The target is a DUF488 domain-containing protein; the sequence used here may be just one domain of it.

Target sequence: MVNFKTIGYGGRDSNSLIKALKEMNAEAVIDVRHKPYCGWNRDFCGEVLKDKLAAEGIDYLWISDLGNMSRDINKIKLVNEARGIEKVLSVATQYEYDTVVLLCAEADEKKCHRSYVRDKLAAAVNLPSFHPV

The site centres on a strand, D59 to W62, and a helix carrying R83, K87, V91, Q94 and Y95. Around them lie the helical residues K50 and A54 and loop residues including E27, S64 and Y97. The binder is a nanobody, numbered sequentially along its chain rather than by an antibody scheme.

Starting nanobody: QVQLQESGGGSVQAGGSLRLSCVASGSIYTIDLMDWYRQAPGKQRELVAGITESGRTPYGDFVKGRFTISRDNAKNTVYLQMDSLKPEDTAVYYCAAINLDEWDPDGTYWGHGTQVTVSS

This is the structural model for those sequences.
């Protein structure tokens, strides 16, 4: 049964992020940022992060469907929630991931939509009729 | 845009081997995942093998250790080594490249397919 966790890169460098991901037994990182850019550290830009994680045996996937378009954390609005959830569950099933970590920028989980996404994924996995397509 | 070209298909006797190749060109940096699928007449397209950047290689249950997927990143090529072929393996084999951020046309680019025919 796939397990979903969350992480933010705020307050970390790439080495400490990778260390935390290994401690979590991450097999894949799903980037849920609307845009995979980081202006203060290029290591957290998606293409760079993808290569760094692959070198450590961790797959990196950016799924912009799960990006939050809202500036108000009390009003989460994902680009396409249903399609994004379906994509994550499909890849987790097909590539047999046991542990998937959702990534966004904020150090504080309460300031980011990633826990909302995690909870949606966990609920969808527990449905008896789940079929990724 | 991504273009995929399969090669290596053909006719073989049961128990034989074939090696399929898929060369990707175009905007290949947008590809997240590479897979082989197959479709026999009257059947749904089914996963044969996939490969991720970290090297995970899931196989369809029917493969039972007979096929091996691999890639050569320098050549932008994914291979499917098919051993111990059975008549049931007769199908058109398709290479697929998946861009998870692309939602039209479903985020998947398909090659034209290569026919594999296995005689008893």
């Amino acid at each position: 049964m796939v397990n979903f966790k969350t992480i933010g890169y705020g307050g970390r460098d790439s080495n400490s992020l990778i260390k935390a991901l290994k401690e979590m037994n991450a097999e894949a990182v799903i980037d849920v940022r609307h845009k995979p850019y980081c202006g203060w550290n290029r290591d957290f830009c998606g293409e760079v992060l993808k290569d760094k994680l692959a070198a450590e045996g961790i797959d990196y996937l950016w799924i912009s469907d799960l990006g939050n378009m809202s500036r108000d954390i009390n009003k989460i609005k994902l680009v396409n929630e249903a399609r994004g959830i379906e994509k994550v569950l499909s890849v987790a099933t097909q590539y047999e991931y046991d542990t998937v970590v959702l990534l966004c920028a904020e150090a504080d989980e309460k300031k980011c939509h990633r826990s909302y996404v995690r909870d949606k994924l966990a609920a969808a996995v527990n449905l008896p009729s789940f079929h990724p397509v | 845009q991504v273009q995929l070209q399969e090669s290596g298909g053909g006719s073989v006797q049961a128990g034989g081997s074939l090696r399929l190749s898929c060369v990707a060109s175009g905007s290949i940096y947008t590809i997240d995942l590479m897979d082989w699928y197959r479709q026999a007449p009257g059947k749904q397209r089914e996963l044969v093998a996939g490969i991720t950047e970290s090297g995970r290689t899931p196989y369809g249950d029917f493969v039972k250790g007979r096929f091996t997927i691999s890639r050569d990143n320098a050549k932008n090529t994914v291979y499917l080594q098919m051993d111990s072929l059975k008549p049931e393996d007769t199908a058109v084999y398709y290479c697929a490249a998946i861009n998870l951020d692309e939602w039209d046309p479903d985020g998947t680019y398909w090659g034209h397919g290569t026919q594999v025919t296995v005689s008893s």

All structures and binding effects here are computational predictions, with no experimental measurements behind them. Each variant is built on the running best and compared with it.

## W103→T

W103→T, in CDR3, leaves predicted affinity about the same, so the starting design stays. Tryptophan packs against target V79 and R83, whereas threonine makes a backbone hydrogen bond with R83. The large ring appears dispensable.

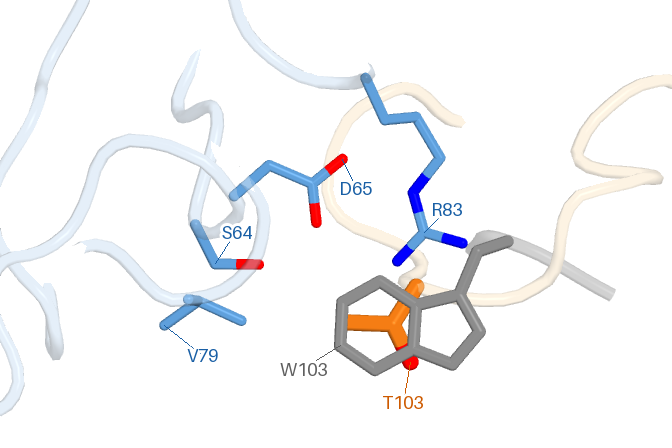
W103→T near target V79 and R83, with the old side chain gray, the new one orange and target residues blue. These views use one predicted model apiece and draw its polar contacts as dashes; a bond that most other predictions lack is treated as absent in the text.

## P58→A

With P58→A in CDR2, predicted affinity is higher, and this becomes the running best. Both residues rest on target Q94 and Y95, but other contacts change. Binder L33 reaches target V91, binder I51 gains a backbone hydrogen bond with Y95, and binder D101 bonds to the S64 backbone, while binder E53 loses its backbone bond to D59. Removing the rigid proline may let the nanobody settle better against the helix.

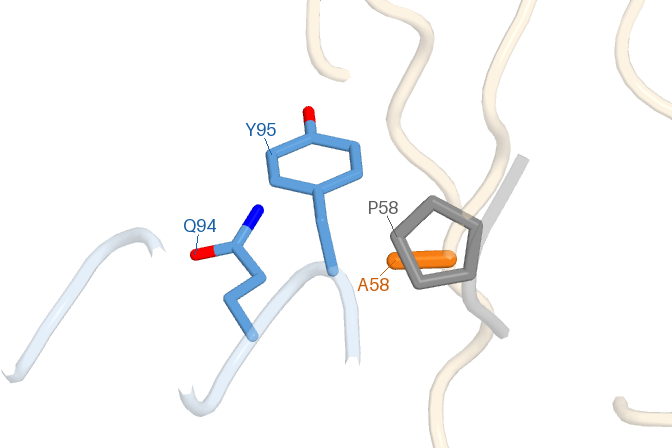
P58→A beside target Q94 and Y95.

## S54→Y

S54→Y, in CDR2, is predicted to be severely damaging and is dropped. Serine fits against target G57, I58 and D59, hydrogen bonding to D59 through both side chain and backbone. Tyrosine gives this up to lie on target K50 and A54, and binder I31, L33 and E53 also lose contacts. The ring is probably too large for the serine's place.

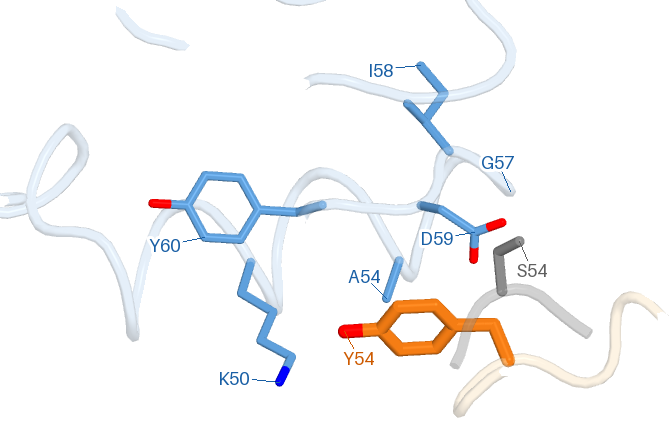
S54→Y with target K50, A54 and G57 to Y60.

## R56→V

Predicted affinity is much lower with R56→V in CDR2, so arginine stays. It forms a salt bridge with target E27, hydrogen bonds to the backbone of Y95 and E96, and lies against Y97. Valine offers only packing on Y95 and Y97, lacking the reach, charge and donors that this oxygen-rich patch seems to need.

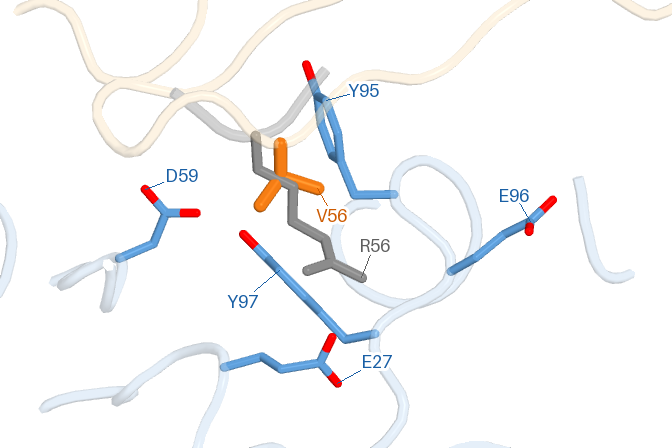
R56→V among target E27, Y95, E96 and Y97.

## R56→A/L100→F

The pair R56→A/L100→F is predicted to be damaging and is not kept. Alanine in CDR2 loses the arginine's polar network and only grazes the target, and the salt bridge from binder E53 to target K50 also goes. In CDR3, phenylalanine retains the leucine's contacts with target L61 and K87 and adds V91. Losing arginine is the likely cost, given R56→V, but the phenylalanine's own effect is unresolved.

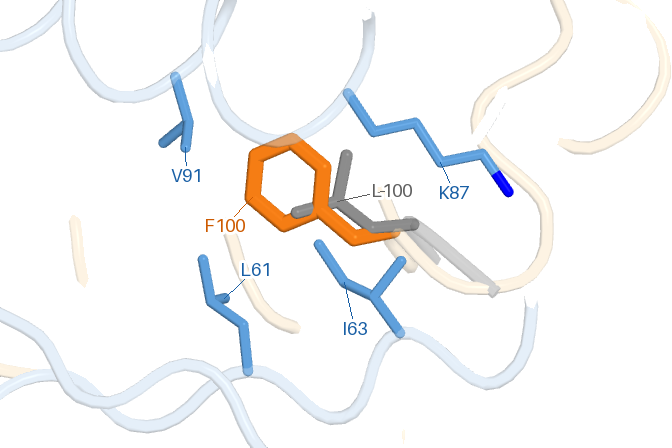
L100→F near target L61, K87 and V91.

## D101→R

D101→R reverses a charge in CDR3 with little change in predicted affinity, and the running best stands. Aspartate lies on target W62 and hydrogen bonds to the side chain and backbone of S64. Arginine keeps the W62 contact and bonds to S64 through its own backbone, suggesting that the acid is not required.

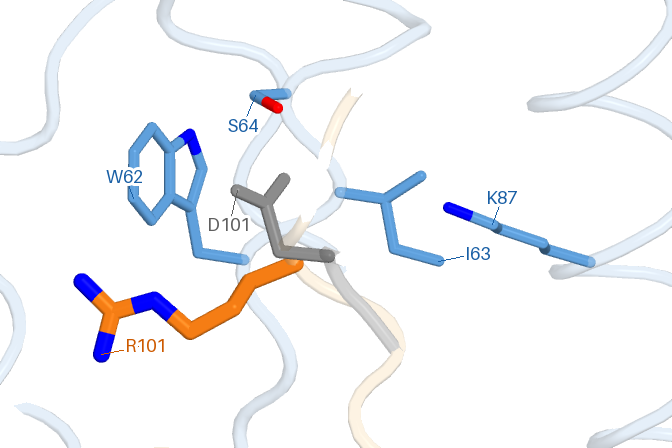
D101→R beside target W62 and S64.

## E53→T/W103→T

Together, E53→T/W103→T are predicted to be advantageous, and both enter the running best. In CDR2, glutamate has a salt bridge with target K50 but sits near the like-charged target D51; threonine instead hydrogen bonds to D59. In CDR3, tryptophan, by now resting on target K87 and S90, gives way to a backbone bond with R83, and binder E102 gains one with K87. Relief of repulsion may help. Although W103→T was neutral in the starting design, neither replacement is isolated in this background.

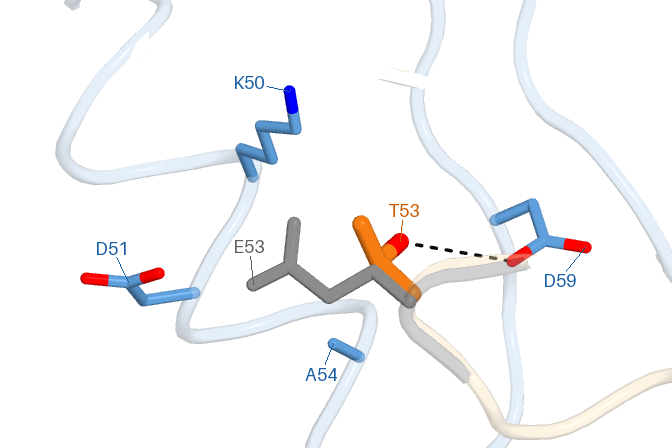
E53→T with target K50, D51, A54 and D59.

## T30→I

For T30→I in CDR1, predicted affinity is essentially unchanged, and threonine is retained. Either residue only brushes target K50, so the added hydrophobic surface has little to pack against.

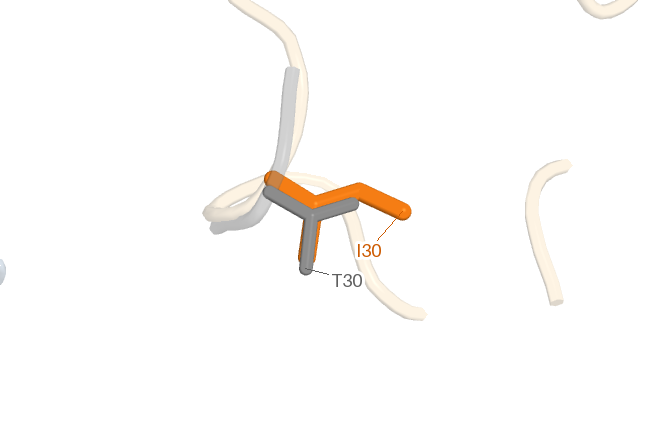
T30→I, with no target residue close enough to be drawn.

## L33→N/S54→T

Predicted affinity is lower for L33→N/S54→T, which is set aside. In CDR1, leucine covers target V91 and Y95, but the polar asparagine holds only Y95. Threonine in CDR2 preserves the serine's contacts and adds target A54. The nanobody also shifts: binder P105 and D106 pick up target W62, S64 and D65, while binder T53 loses its D59 bond and L100 loses contacts with L61 and K87. Weaker hydrophobic packing at binder position 33 is a plausible cause, though the replacements are not separated.

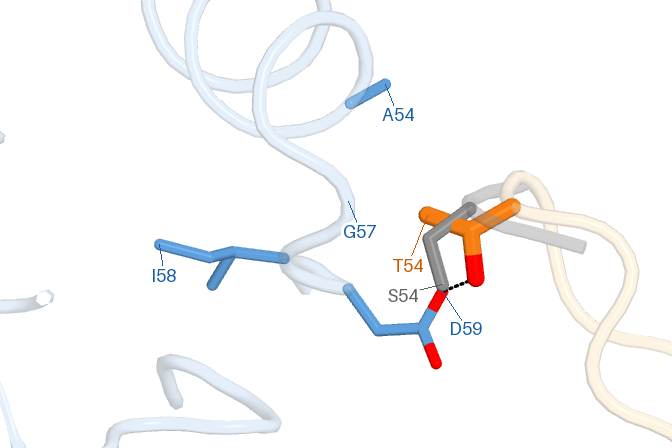
S54→T against target A54, G57, I58 and D59.

## G107→Y

G107→Y, in CDR3, is predicted to be tolerated without benefit and is not adopted. Glycine has no lasting target contact. Tyrosine reaches target K87, but binder L100 loses its packing on V91, so the gain and loss may cancel.

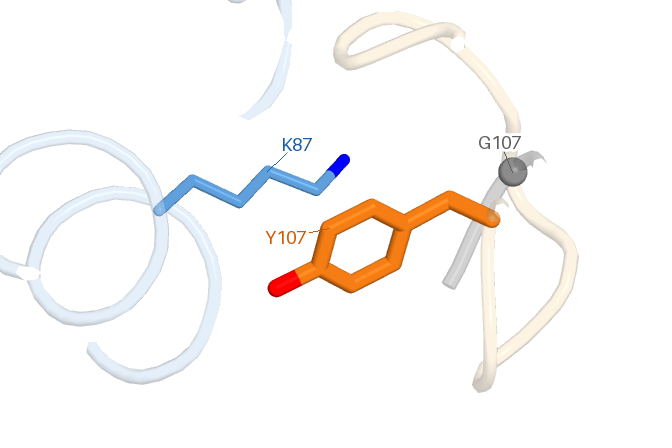
G107→Y next to target K87.

## L33→R

L33→R in CDR1 sharply lowers predicted affinity, and leucine remains. Arginine still touches target Y95 and hydrogen bonds to Q94, but leaves V91. The bonds from binder D35 to Q94 and from binder I51 to Y95 disappear too. A long, charged side chain appears to suit this hydrophobic spot poorly and to disturb its neighbours.

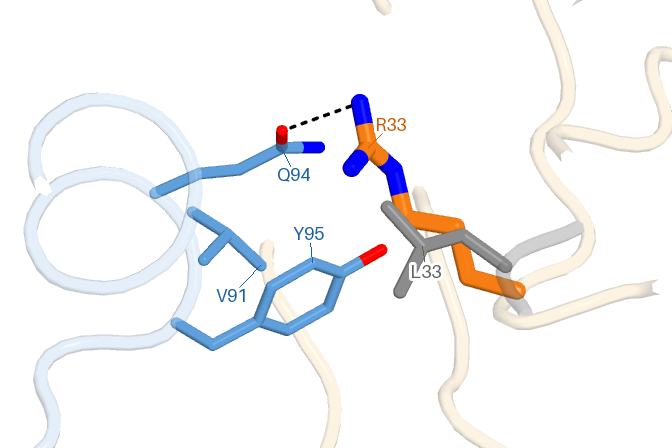
L33→R with target V91, Q94 and Y95.

## I51→N

The CDR2 replacement I51→N is predicted to be damaging and is discarded. The backbone bond to target Y95 survives, and binder R56 even gains packing on that tyrosine, so the contacts do not explain the loss. This position usually faces a nanobody's own core, where asparagine might support the loop less well.

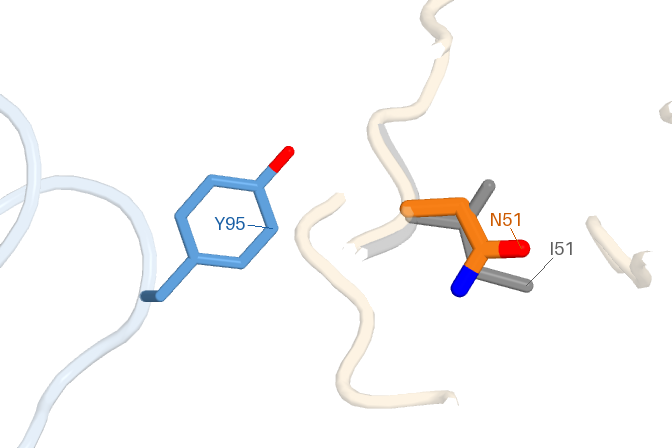
I51→N near target Y95.

## D101→S

Predicted affinity is higher with D101→S in CDR3, making this the running best. Serine keeps the packing on target W62 and uses its backbone to bond to S64, in place of the aspartate's hydrogen bonds; binder L100 loses contact with V91. These changes do not account for the gain. A small, neutral residue may be cheaper to bury than either aspartate or arginine.

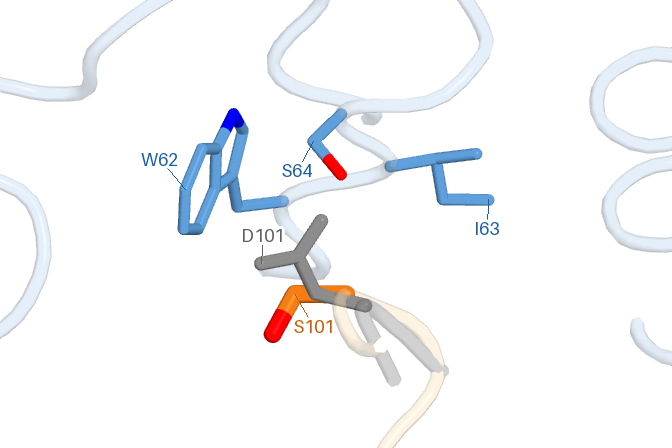
D101→S beside target W62, I63 and S64.

## S54→D

With S54→D in CDR2, predicted affinity is far lower, so serine stays. Aspartate loses the hydrogen bonds to target D59 and the packing on I58, and binder I31 loses its backbone bond to K50. Placing a carboxylate beside that of D59 probably turns an attraction into a repulsion.

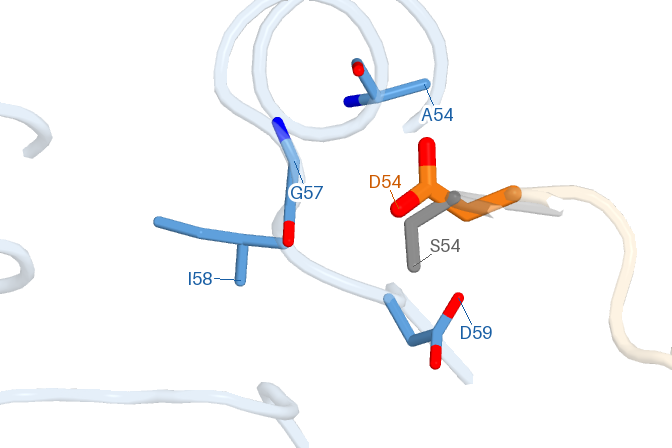
S54→D facing target G57, I58 and D59.

## I51→L/T52→H

I51→L/T52→H, both in CDR2, are predicted to be strongly damaging and are not carried forward. Leucine keeps the backbone bond to target Y95. Histidine, like threonine, bonds to target D59, but trades Y95 packing for L61 and a bond to the Y60 backbone. Binder S54 loses its backbone bond to D59, and binder R56 exchanges its Y95 backbone bond for bonds to the backbone of E27 and G57. The loop seems pushed out of its fit, by either replacement or both.

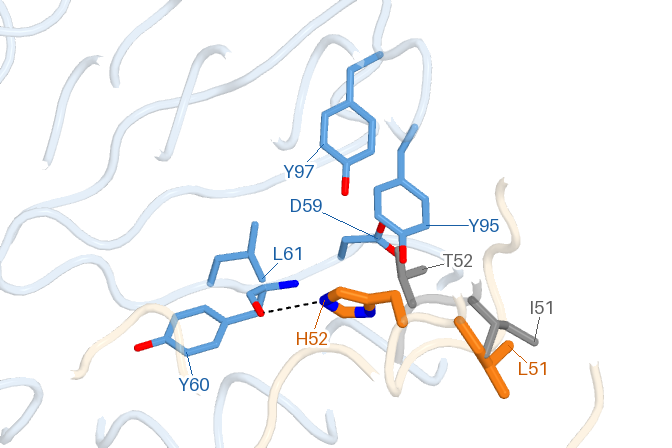
I51→L/T52→H with target D59, Y60, L61, Y95 and Y97.

## S101→Y/D104→F

Introducing two aromatics into CDR3, S101→Y/D104→F, gives lower predicted affinity, and the running best holds. Tyrosine only repeats the serine's contacts with target W62 and S64. Phenylalanine skims R83 and K87, hardly more than aspartate does, and binder T53 loses its packing on K50. The extra bulk appears to buy little, though neither replacement can be singled out.

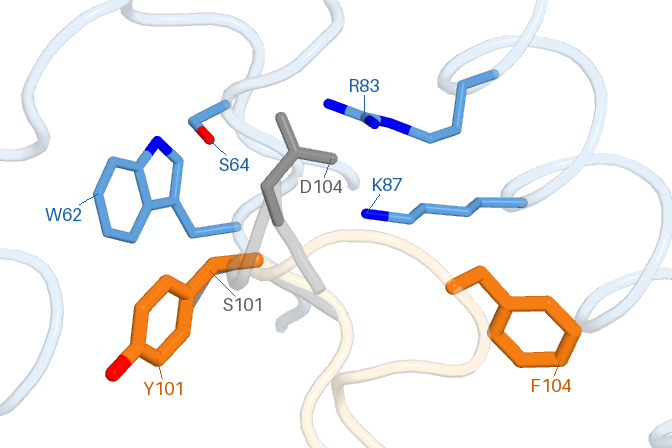
S101→Y/D104→F near target W62, S64, R83 and K87.

## S54→V

S54→V in CDR2 is predicted to be tolerated, with no gain to displace serine. Valine cannot make the side-chain hydrogen bond to target D59, but keeps the backbone bond and the packing on G57 to D59, and adds target A54. Set beside tyrosine and aspartate, this suggests that compactness and lack of negative charge matter more than the hydroxyl.

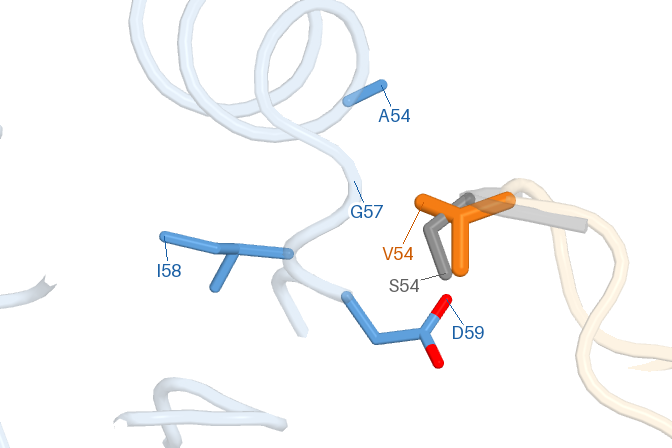
S54→V against target A54, G57, I58 and D59.

## T103→S

Predicted affinity holds about level with T103→S in CDR3, and threonine is kept. The backbone bond to target R83 gives way to glancing contacts with S64, D65, R83 and K87. As with the earlier tryptophan, side-chain identity seems to matter little here.

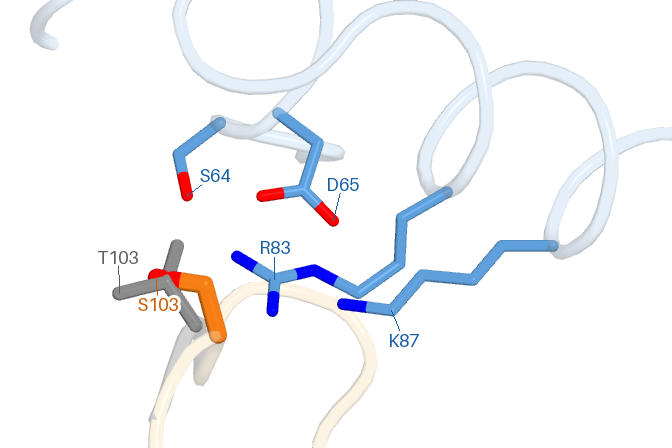
T103→S among target S64, D65, R83 and K87.

## The resulting design

The best design overall carries E53→T/P58→A/D101→S/W103→T. Its predicted affinity is much higher than that of the starting nanobody, and its interface is modelled with confidence.

Final nanobody: QVQLQESGGGSVQAGGSLRLSCVASGSIYTIDLMDWYRQAPGKQRELVAGITTSGRTAYGDFVKGRFTISRDNAKNTVYLQMDSLKPEDTAVYYCAAINLSETDPDGTYWGHGTQVTVSS

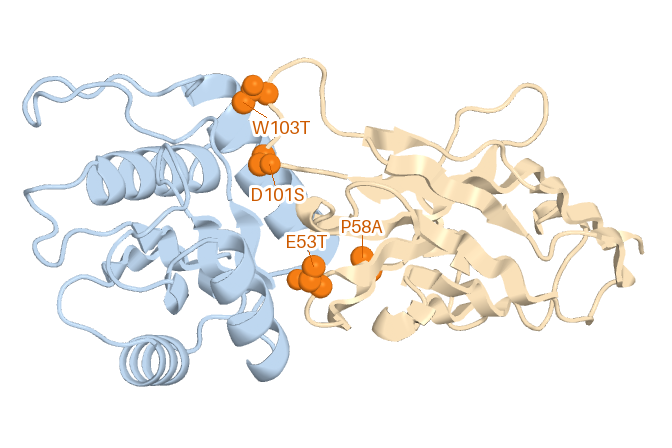
The whole final complex, with the target pale blue, the binder pale orange and side chains that differ from the start as orange spheres.

The predictions favor a binder anchored through CDR2. Binder position 56 wants arginine, to reach target E27 and the backbone of Y95 and E96. Position 54 wants a compact, uncharged residue, such as serine or valine, that preserves the backbone bond to target D59. Binder I51 and T52 are best left as they are, and alanine is preferred to proline at 58. In CDR1, leucine at 33 suits target V91 and Y95, while binder D32 and D35 supply polar contacts to K50, Q94 and Y95, although neither was varied.

In CDR3, the model keeps binder L100 on target L61 and K87 and prefers serine at 101 against W62. Threonines at binder positions 53 and 103 are favored as a pair, while the replacements tried singly at 30, 103 and 107 make little predicted difference. The changes to avoid are a large ring or an acid at 54, loss of the arginine at 56, arginine at 33 and asparagine at 51.